Target, the HicB-like antitoxin of toxin-antitoxin system domain-containing protein: MPHYIAIVHKDDSSAYGISFPDLPGCFSAADGEGEILPNAMEALELYFEDVSDHPAPKGIEEVRAMPQIAADLTSGAYLIAVPYRFNGGKSQRVNITLPKGLLRLIDEEAARRKMTRSAFIGQAAEREVLE

Starting nanobody, numbered sequentially along its chain: EVQLVESGGGLVQPGGSLTLSCAASGFNFARSIMAWYRQAPGKKRELVAGVIINGHTEYMDSVKGRFTISRDNAKNSVYLQMNSLRAEDTAVYYCAALLGSRDQRWYWGQGTLVTVSS

In silico complex, binder last:
Amino acid sequence: MPHYIAIVHKDDSSAYGISFPDLPGCFSAADGEGEILPNAMEALELYFEDVSDHPAPKGIEEVRAMPQIAADLTSGAYLIAVPYRFNGGKSQRVNITLPKGLLRLIDEEAARRKMTRSAFIGQAAEREVLE
Amino acid sequence: EVQLVESGGGLVQPGGSLTLSCAASGFNFARSIMAWYRQAPGKKRELVAGVIINGHTEYMDSVKGRFTISRDNAKNSVYLQMNSLRAEDTAVYYCAALLGSRDQRWYWGQGTLVTVSS
């Protein structure tokens, strides 16, 4: 599961302000420490809601080395890693090859559950990937 | 109810300046993130500038050094000072707010048109 690095800002009178160096315009706000991570995760989901292209995240050392980030860290900002679950939104056509016997069992089970082959395969793969 | 009212748009010559203003109401302004976005015909809406907390701003690369975002918490207002305007800056400019206590969706004003042409 990929993580995007976020920088968290706070002064005495403000909410927590969160931005993502990898994702221009992705901002989040939180009133308390306990809301920082959940709100940042929601912001990522909303940012990618109508976008199919997901930039590769920078690692934490690469982000720390960015000049503006380095300056912000000196002023009391800090970094967090925010997980993003990529659900894919749109279906994409792919071609796969499976052993003949396995494919028959897949088709039998999909039929029994009143599902398409694709829906069954996707559901099974999701369980394996997200466990 | 969240309200964001932009003003200050208009026709300006290349190299000219404009100040956009946005008056906000219906939420805790001081605890929100404020931003300006713009949308040119046929293009997606894009961030122009954001102010996360006092003194922490983000600008798109093409406007750095020319545009300045600022906020006045006493007046519940956010401003965009636009200098050295170019034809490519022609767009509808939107005031936007992110409310940490409600949800992480942007709330939008109606927009103000900026046209840069000779």
């Amino acid at each position: 599961m990929p993580h995007y690095i976020a920088i968290v800002h706070k002064d005495d009178s403000s909410a927590y302000g969160i931005s993502f160096p990898d994702l221009p315009g992705c901002f989040s706000a939180a009133d308390g420490e306990g809301e920082i991570l959940p709100n940042a995760m929601e912001a990522l989901e909303l940012y990618f809601e109508d976008v199919s292209d997901h930039p590769a995240p920078k690692g934490i050392e690469e982000v720390r080395a960015m000049p503006q980030i380095a300056a912000d860290l000196t002023s009391g900002a800090y970094l967090i890693a925010v997980p993003y679950r990529f659900n894919g939104g749109k279906s994409q056509r792919v071609n796969i090859t499976l052993p003949k016997g396995l494919l028959r069992l897949i088709d039998e089970e999909a039929a029994r559950r009143k599902m398409t082959r694709s829906a069954f395969i996707g559901q099974a793969a999701e369980r394996e990937v997200l466990e | 109810e969240v309200q964001l009212v932009e003003s200050g748009g208009g026709l300006v010559q290349p190299g000219g300046s404009l100040t956009l203003s946005c008056a906000a109401s219906g939420f805790n302004f001081a605890r929100s993130i404020m931003a300006w976005y713009r949308q040119a015909p046929g293009k997606k809406r894009e961030l122009v500038a954001g102010v996360i907390i006092n003194g922490h701003t983000e600008y798109m690369d093409s406007v750095k050094g020319r545009f300045t975002i600022s906020r006045d918490n006493a007046k519940n207002s956010v401003y965009l000072q636009m200098n050295s305007l170019r034809a490519e800056d022609t767009a509808v400019y939107y005031c936007a707010a992110l409310l940490g206590s409600r949800d992480q969706r942007w709330y939008w004003g109606q927009g103000t048109l900026v046209t840069v042409s000779s």

All structures and outcomes here are computed predictions, not laboratory measurements.

## Candidate 1

With G50E and S101R, the nanobody is a far poorer predicted binder than the starting baseline. Its Gly50 and Ser101 only graze target Phe27 and Asp31, respectively. Long, charged replacements may not fit, but the candidate has no reliable pose to confirm this.

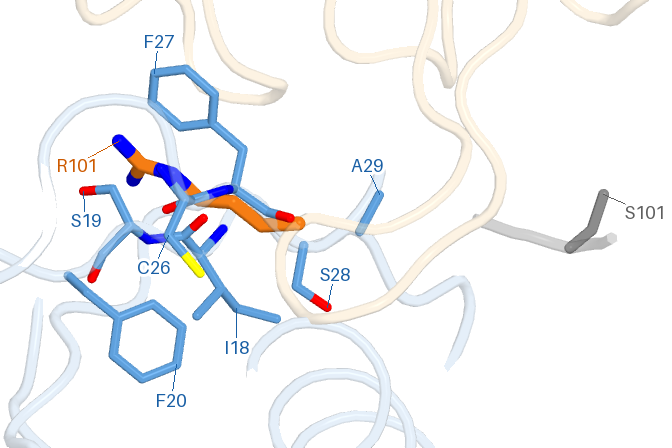
S101R laid onto the baseline pose near target Ser19, Phe27 and Ser28, with the old side chain gray, the new one orange and target residues blue. Each close-up shows one of several predicted models, with close polar atoms joined by dashes; only those that persist from model to model count as bonds in the text.

## Candidate 2

T57K and Q104G are predicted to weaken binding. In CDR3, Gln104 hydrogen-bonds to target Ser28 and the Ala29 backbone while resting against helical Asn39, Glu42 and Ala43. Glycine gives all this up and merely brushes target Leu46. Binder position 57 makes no lasting contact either way, so losing glutamine is the likelier cause.

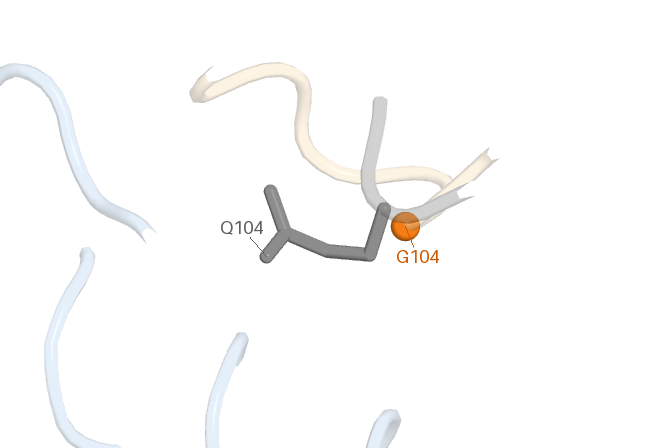
Q104G, with the old binder laid onto the new pose.

## Candidate 3

I52T with Q104L comes out far behind in the prediction. In CDR2, Ile52 lies against target Gly17 and Phe27, whereas the smaller threonine reaches only Phe27. Binder Leu104 still meets the target helix, at Glu42, Ala43 and Leu46, but cannot supply glutamine's hydrogen bonds. Either loss could contribute.

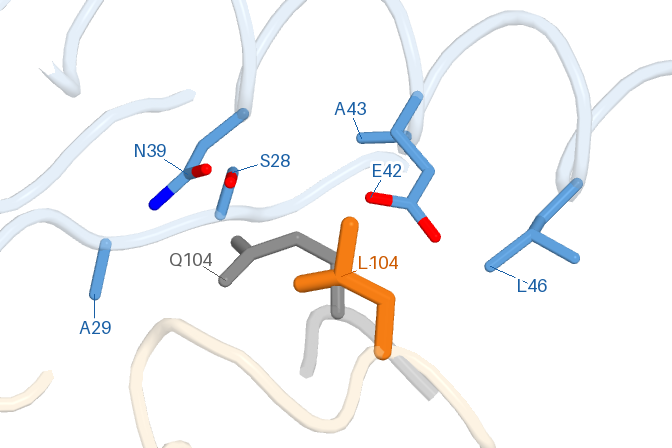
Q104L beside target Ser28, Ala29, Glu42, Ala43 and Leu46.

## Candidate 4

Together, I52W and Q104H are predicted to destabilize the complex severely. No dependable pose emerges. Tryptophan may be too bulky beside target Gly17 and Phe27, and histidine may miss the strand that glutamine bonds to.

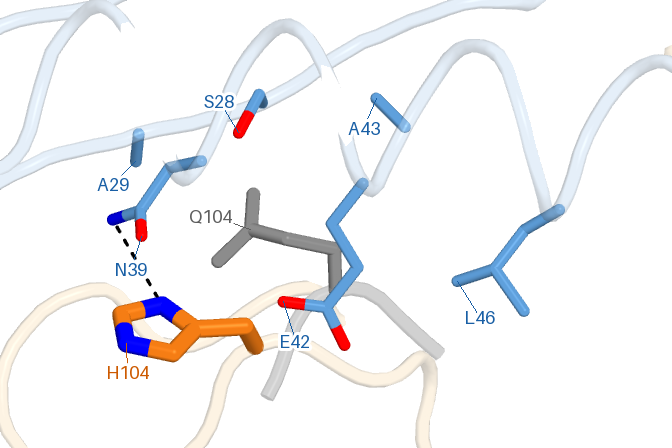
Q104H near target Ser28, Ala29, Asn39 and Glu42.

## Candidate 5

R31W and R105H make a poorer predicted binder. In CDR1, Arg31 touches target Ala15 and forms a salt bridge with target Asp31. Tryptophan covers both residues and neighboring Ser14, but has no charge to pair with the acid. Binder His105 also loses arginine's faint contact with target Leu46 and Glu49. The added packing apparently does not compensate.

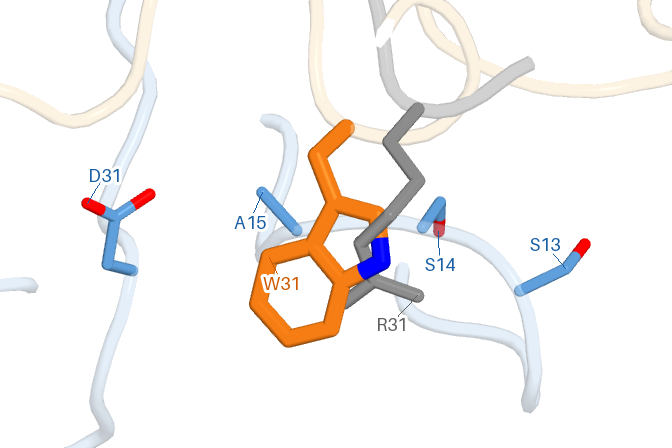
R31W beside target Ser14, Ala15 and Asp31.

## Candidate 6

R105N plus W106H is predicted to weaken binding greatly. Neither new residue holds a contact, so binder Trp106's packing against target Phe27 disappears. Nearby, binder Gln104 loses its hold on target Ala29, Asn39 and Ala43, suggesting that the disturbance spreads along CDR3.

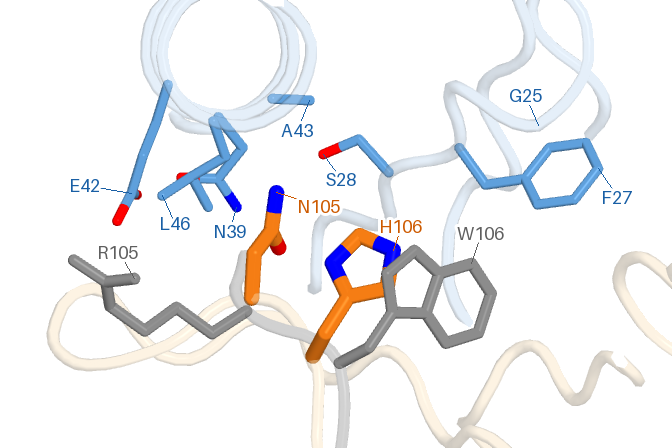
R105N and W106H near target Phe27, Ser28, Glu42 and Leu46.

## Candidate 7

The prediction puts R31F with L98Y far behind the baseline. The candidate cannot be placed reliably. Phenylalanine cannot keep the salt bridge to target Asp31, and tyrosine may crowd the spot where binder Leu98 meets target Phe27.

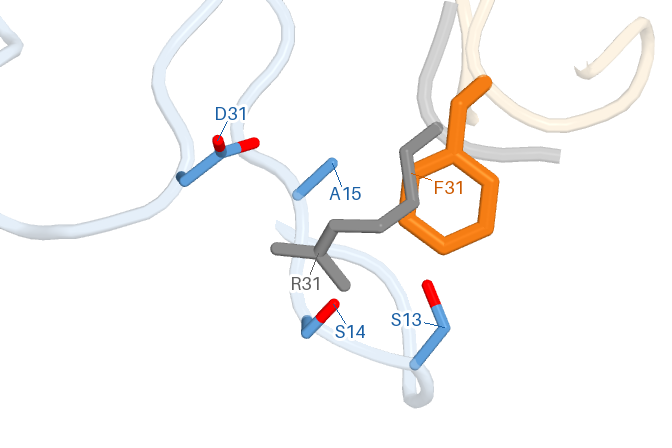
R31F near target Ser14, Ala15 and Asp31.

## Candidate 8

I53P, G100I, S101G and D103N come out about level in the prediction and are not kept. Binder Pro53 and Ile100 both settle against target Ala29, with position 53 leaving target Ser14. Binder Gly101 grazes target Glu42, to which Asn103 makes a backbone hydrogen bond. Binder Gln104 gains bonds to target Asn39 and Glu42 but loses Ala29 and Ala43. These exchanges seem to cancel.

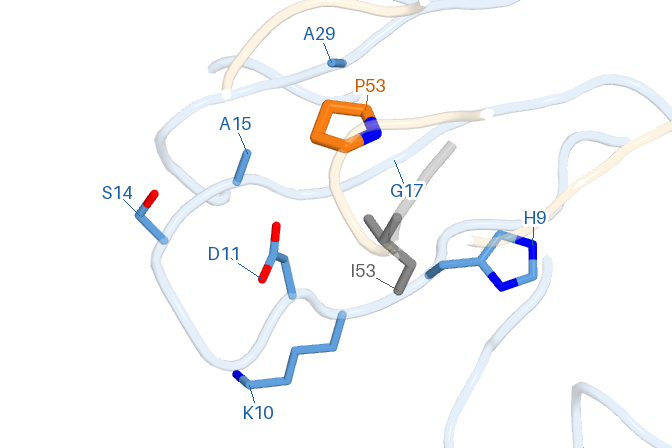
I53P among target Ser14, Ala15, Gly17 and Ala29.

## Candidate 9

R31D and D103E are predicted to destabilize the complex. Neither new side chain keeps a target contact, although binder Asp103 only skims target Glu42 to begin with. The charge reversal probably matters more, since it removes the salt bridge and puts an acid near the target's own Asp31.

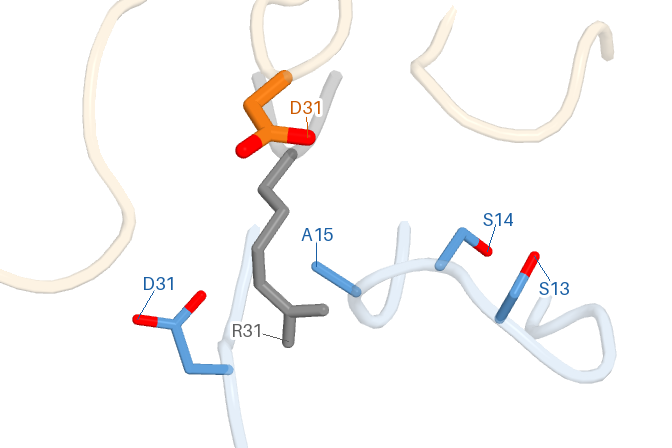
R31D near target Ser14, Ala15 and Asp31.

## Candidate 10

R31K with R105G is a poorer predicted binder. Lysine retains the positive charge and the contact with target Ala15, yet forms no salt bridge, perhaps because it lacks arginine's reach and forked tip. Binder Gly105 makes no steady contact, and its neighbor Gln104 loses target Ala29 and Ala43, so either mutation could be responsible.

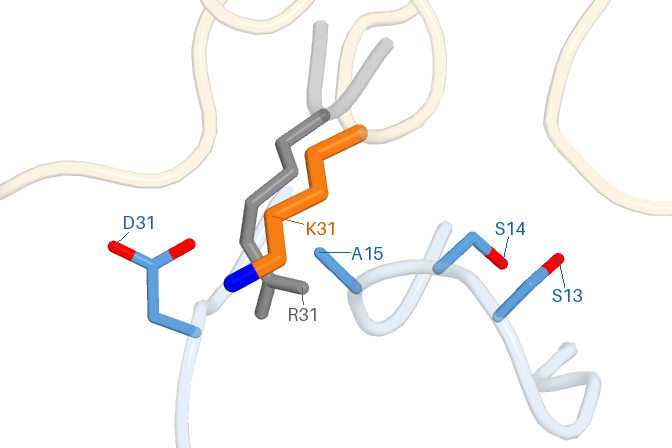
R31K beside target Ser14, Ala15 and Asp31.

## Candidate 11

Combining I53T, H56L, L98F and S101Y is predicted to weaken binding sharply. Without a trustworthy pose, contacts cannot explain the result. Leucine cannot reproduce binder His56's hydrogen bond to target His9, and the new rings at binder positions 98 and 101 may need too much room.

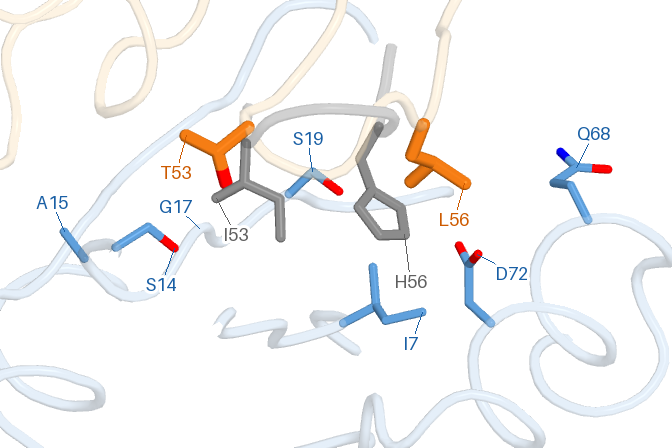
I53T and H56L near target Ser14, Gly17, Ser19 and Asp72.

## Candidate 12

E58D, L98D, R105I and W106Q come out far behind in the prediction. Again the pose is unresolved. Binder Glu58, Leu98 and Trp106 all touch target Phe27 in the baseline, and shorter or more polar replacements plausibly cover that ring poorly.

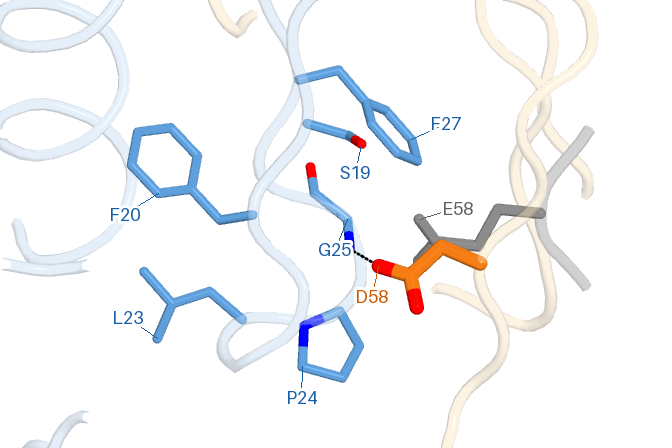
E58D near target Ser19, Gly25 and Phe27.

## Candidate 13

S101G and D103G are predicted to strengthen binding, and this candidate becomes the baseline. Both positions touch the target only lightly, before and after, around its Asp31 and Glu42. Elsewhere, binder Arg31 gains a hydrogen bond to the target Ser14 backbone and binder His56 gains one to target Asp72, while some packing on target Ser28 and Ala43 is lost.

Binder Arg105 now lies against target Leu46 and forms a salt bridge with Glu49. The glycines may let CDR3 settle more comfortably, and removing binder Asp103 may ease repulsion from target Glu42.

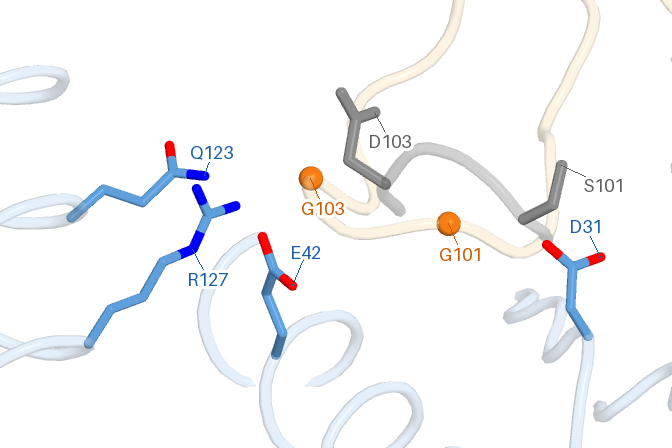
S101G and D103G near target Asp31 and Glu42, with the old binder laid onto the new pose.

## Candidate 14

Adding E58S and R105V gives a poorer predicted binder than the new baseline. Serine still touches target Phe27 but loses glutamate's hydrogen bond to the target Gly25 backbone. Valine forfeits arginine's contacts with target Leu46 and Glu49. Extra packing on target Ser28 appears insufficient to replace those interactions.

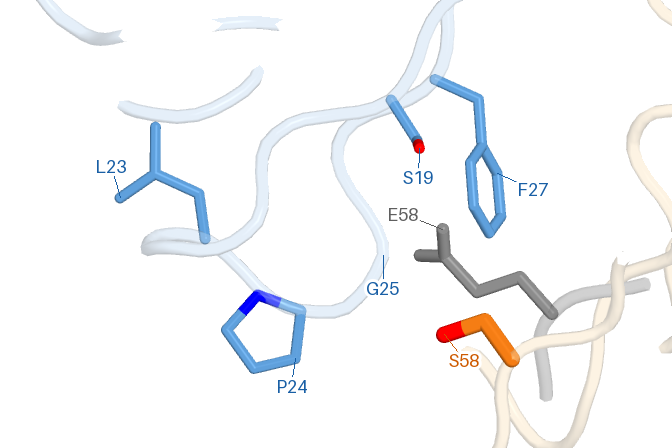
E58S beside target Ser19, Gly25 and Phe27.

## Candidate 15

I52F and I53P are predicted to stabilize the complex, and both join the baseline. Phenylalanine keeps isoleucine's contacts with target Gly17 and Phe27 and extends to His9, Ile18 and Ser19, suggesting that a flat ring suits this strand surface. Proline shifts binder position 53 from target Ser14 to Ala15.

Binder Asn54 now meets target His9 and Lys10, and binder Glu58 bonds to target Ser19, although the recently gained bonds to target Ser14 and Asp72 disappear. The ring's broader coverage is a plausible source of the gain, but proline may share the credit.

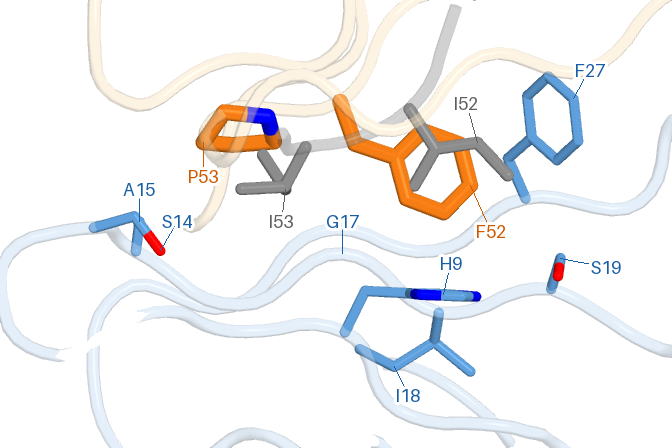
I52F and I53P against target His9, Ala15, Gly17, Ile18, Ser19 and Phe27.

## Candidate 16

N28T, L98V, G100A and W106P come out ahead in the prediction, and all are carried forward. Binder Val98 keeps target Phe27 and Ser28 but lets go of Ala29. Binder Ala100 packs against target Ala29, Ala30 and Asp31, replacing glycine's backbone hydrogen bonds to target Asp31 and Asn39. Binder position 28 has no lasting contact either way.

Proline gives up tryptophan's contact with target Phe27, but binder Ala35 now reaches that ring, and framework Tyr37 bonds to the target Gly25 backbone. Smaller residues at 98 and 106 may let the nanobody's body approach more closely, outweighing losses such as binder Glu58's packing on Phe27. No mutation's effect is isolated.

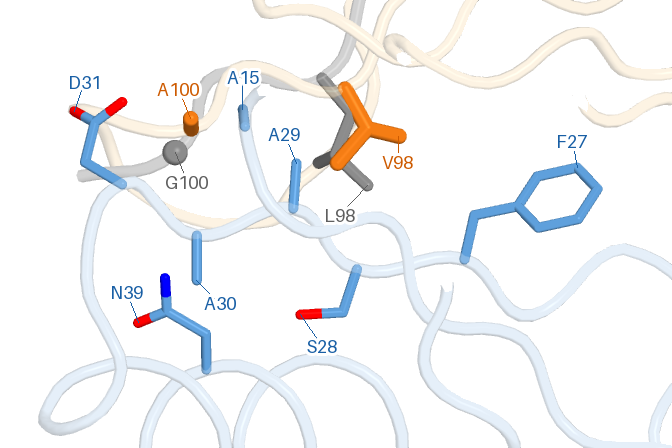
G100A and L98V beside target Phe27, Ser28, Ala29, Ala30 and Asp31.

## The resulting design

Candidate 16 is the best overall and a far better predicted binder than the start. It carries N28T, I52F, I53P, L98V, G100A, S101G, D103G and W106P.

Final sequence: EVQLVESGGGLVQPGGSLTLSCAASGFTFARSIMAWYRQAPGKKRELVAGVFPNGHTEYMDSVKGRFTISRDNAKNSVYLQMNSLRAEDTAVYYCAAVLAGRGQRPYWGQGTLVTVSS

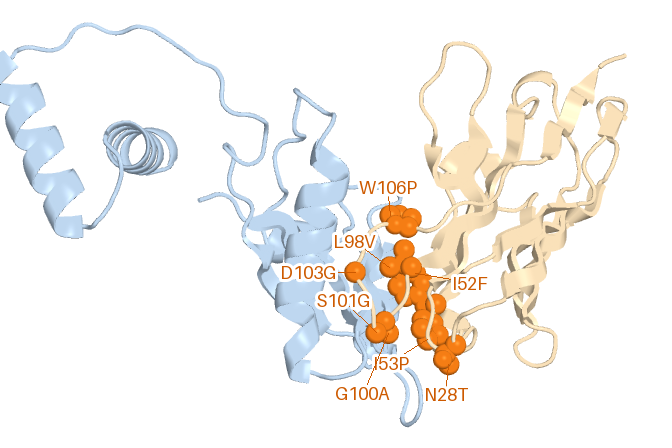
The whole final complex, with the target pale blue, the binder pale orange and side chains that differ from the start as orange spheres.

## What this target wants

The predictions favor nonpolar cover over target Phe27 and the adjoining strands, supplied by binder Ile33, Ala35, Leu47, Phe52 and Val98. Around that core, they favor hydrogen bonds from binder Gln104 to target Ser28 and Ala29, and from binder Tyr37, His56 and Glu58 to target Gly25, His9 and Ser19, respectively. Arginines at binder positions 31 and 105 pair with target Asp31 and Glu49. Small CDR3 residues suit the fit, with alanine at 100 and glycine at 101 and 103, and Trp106 is dispensable in the final combination.

The predictions disfavor replacing binder Arg31, Gln104 or Arg105, shortening Glu58, putting an aromatic or acidic residue at 98, or adding bulk at 101. Because every candidate combines mutations, these preferences for individual positions remain inferences.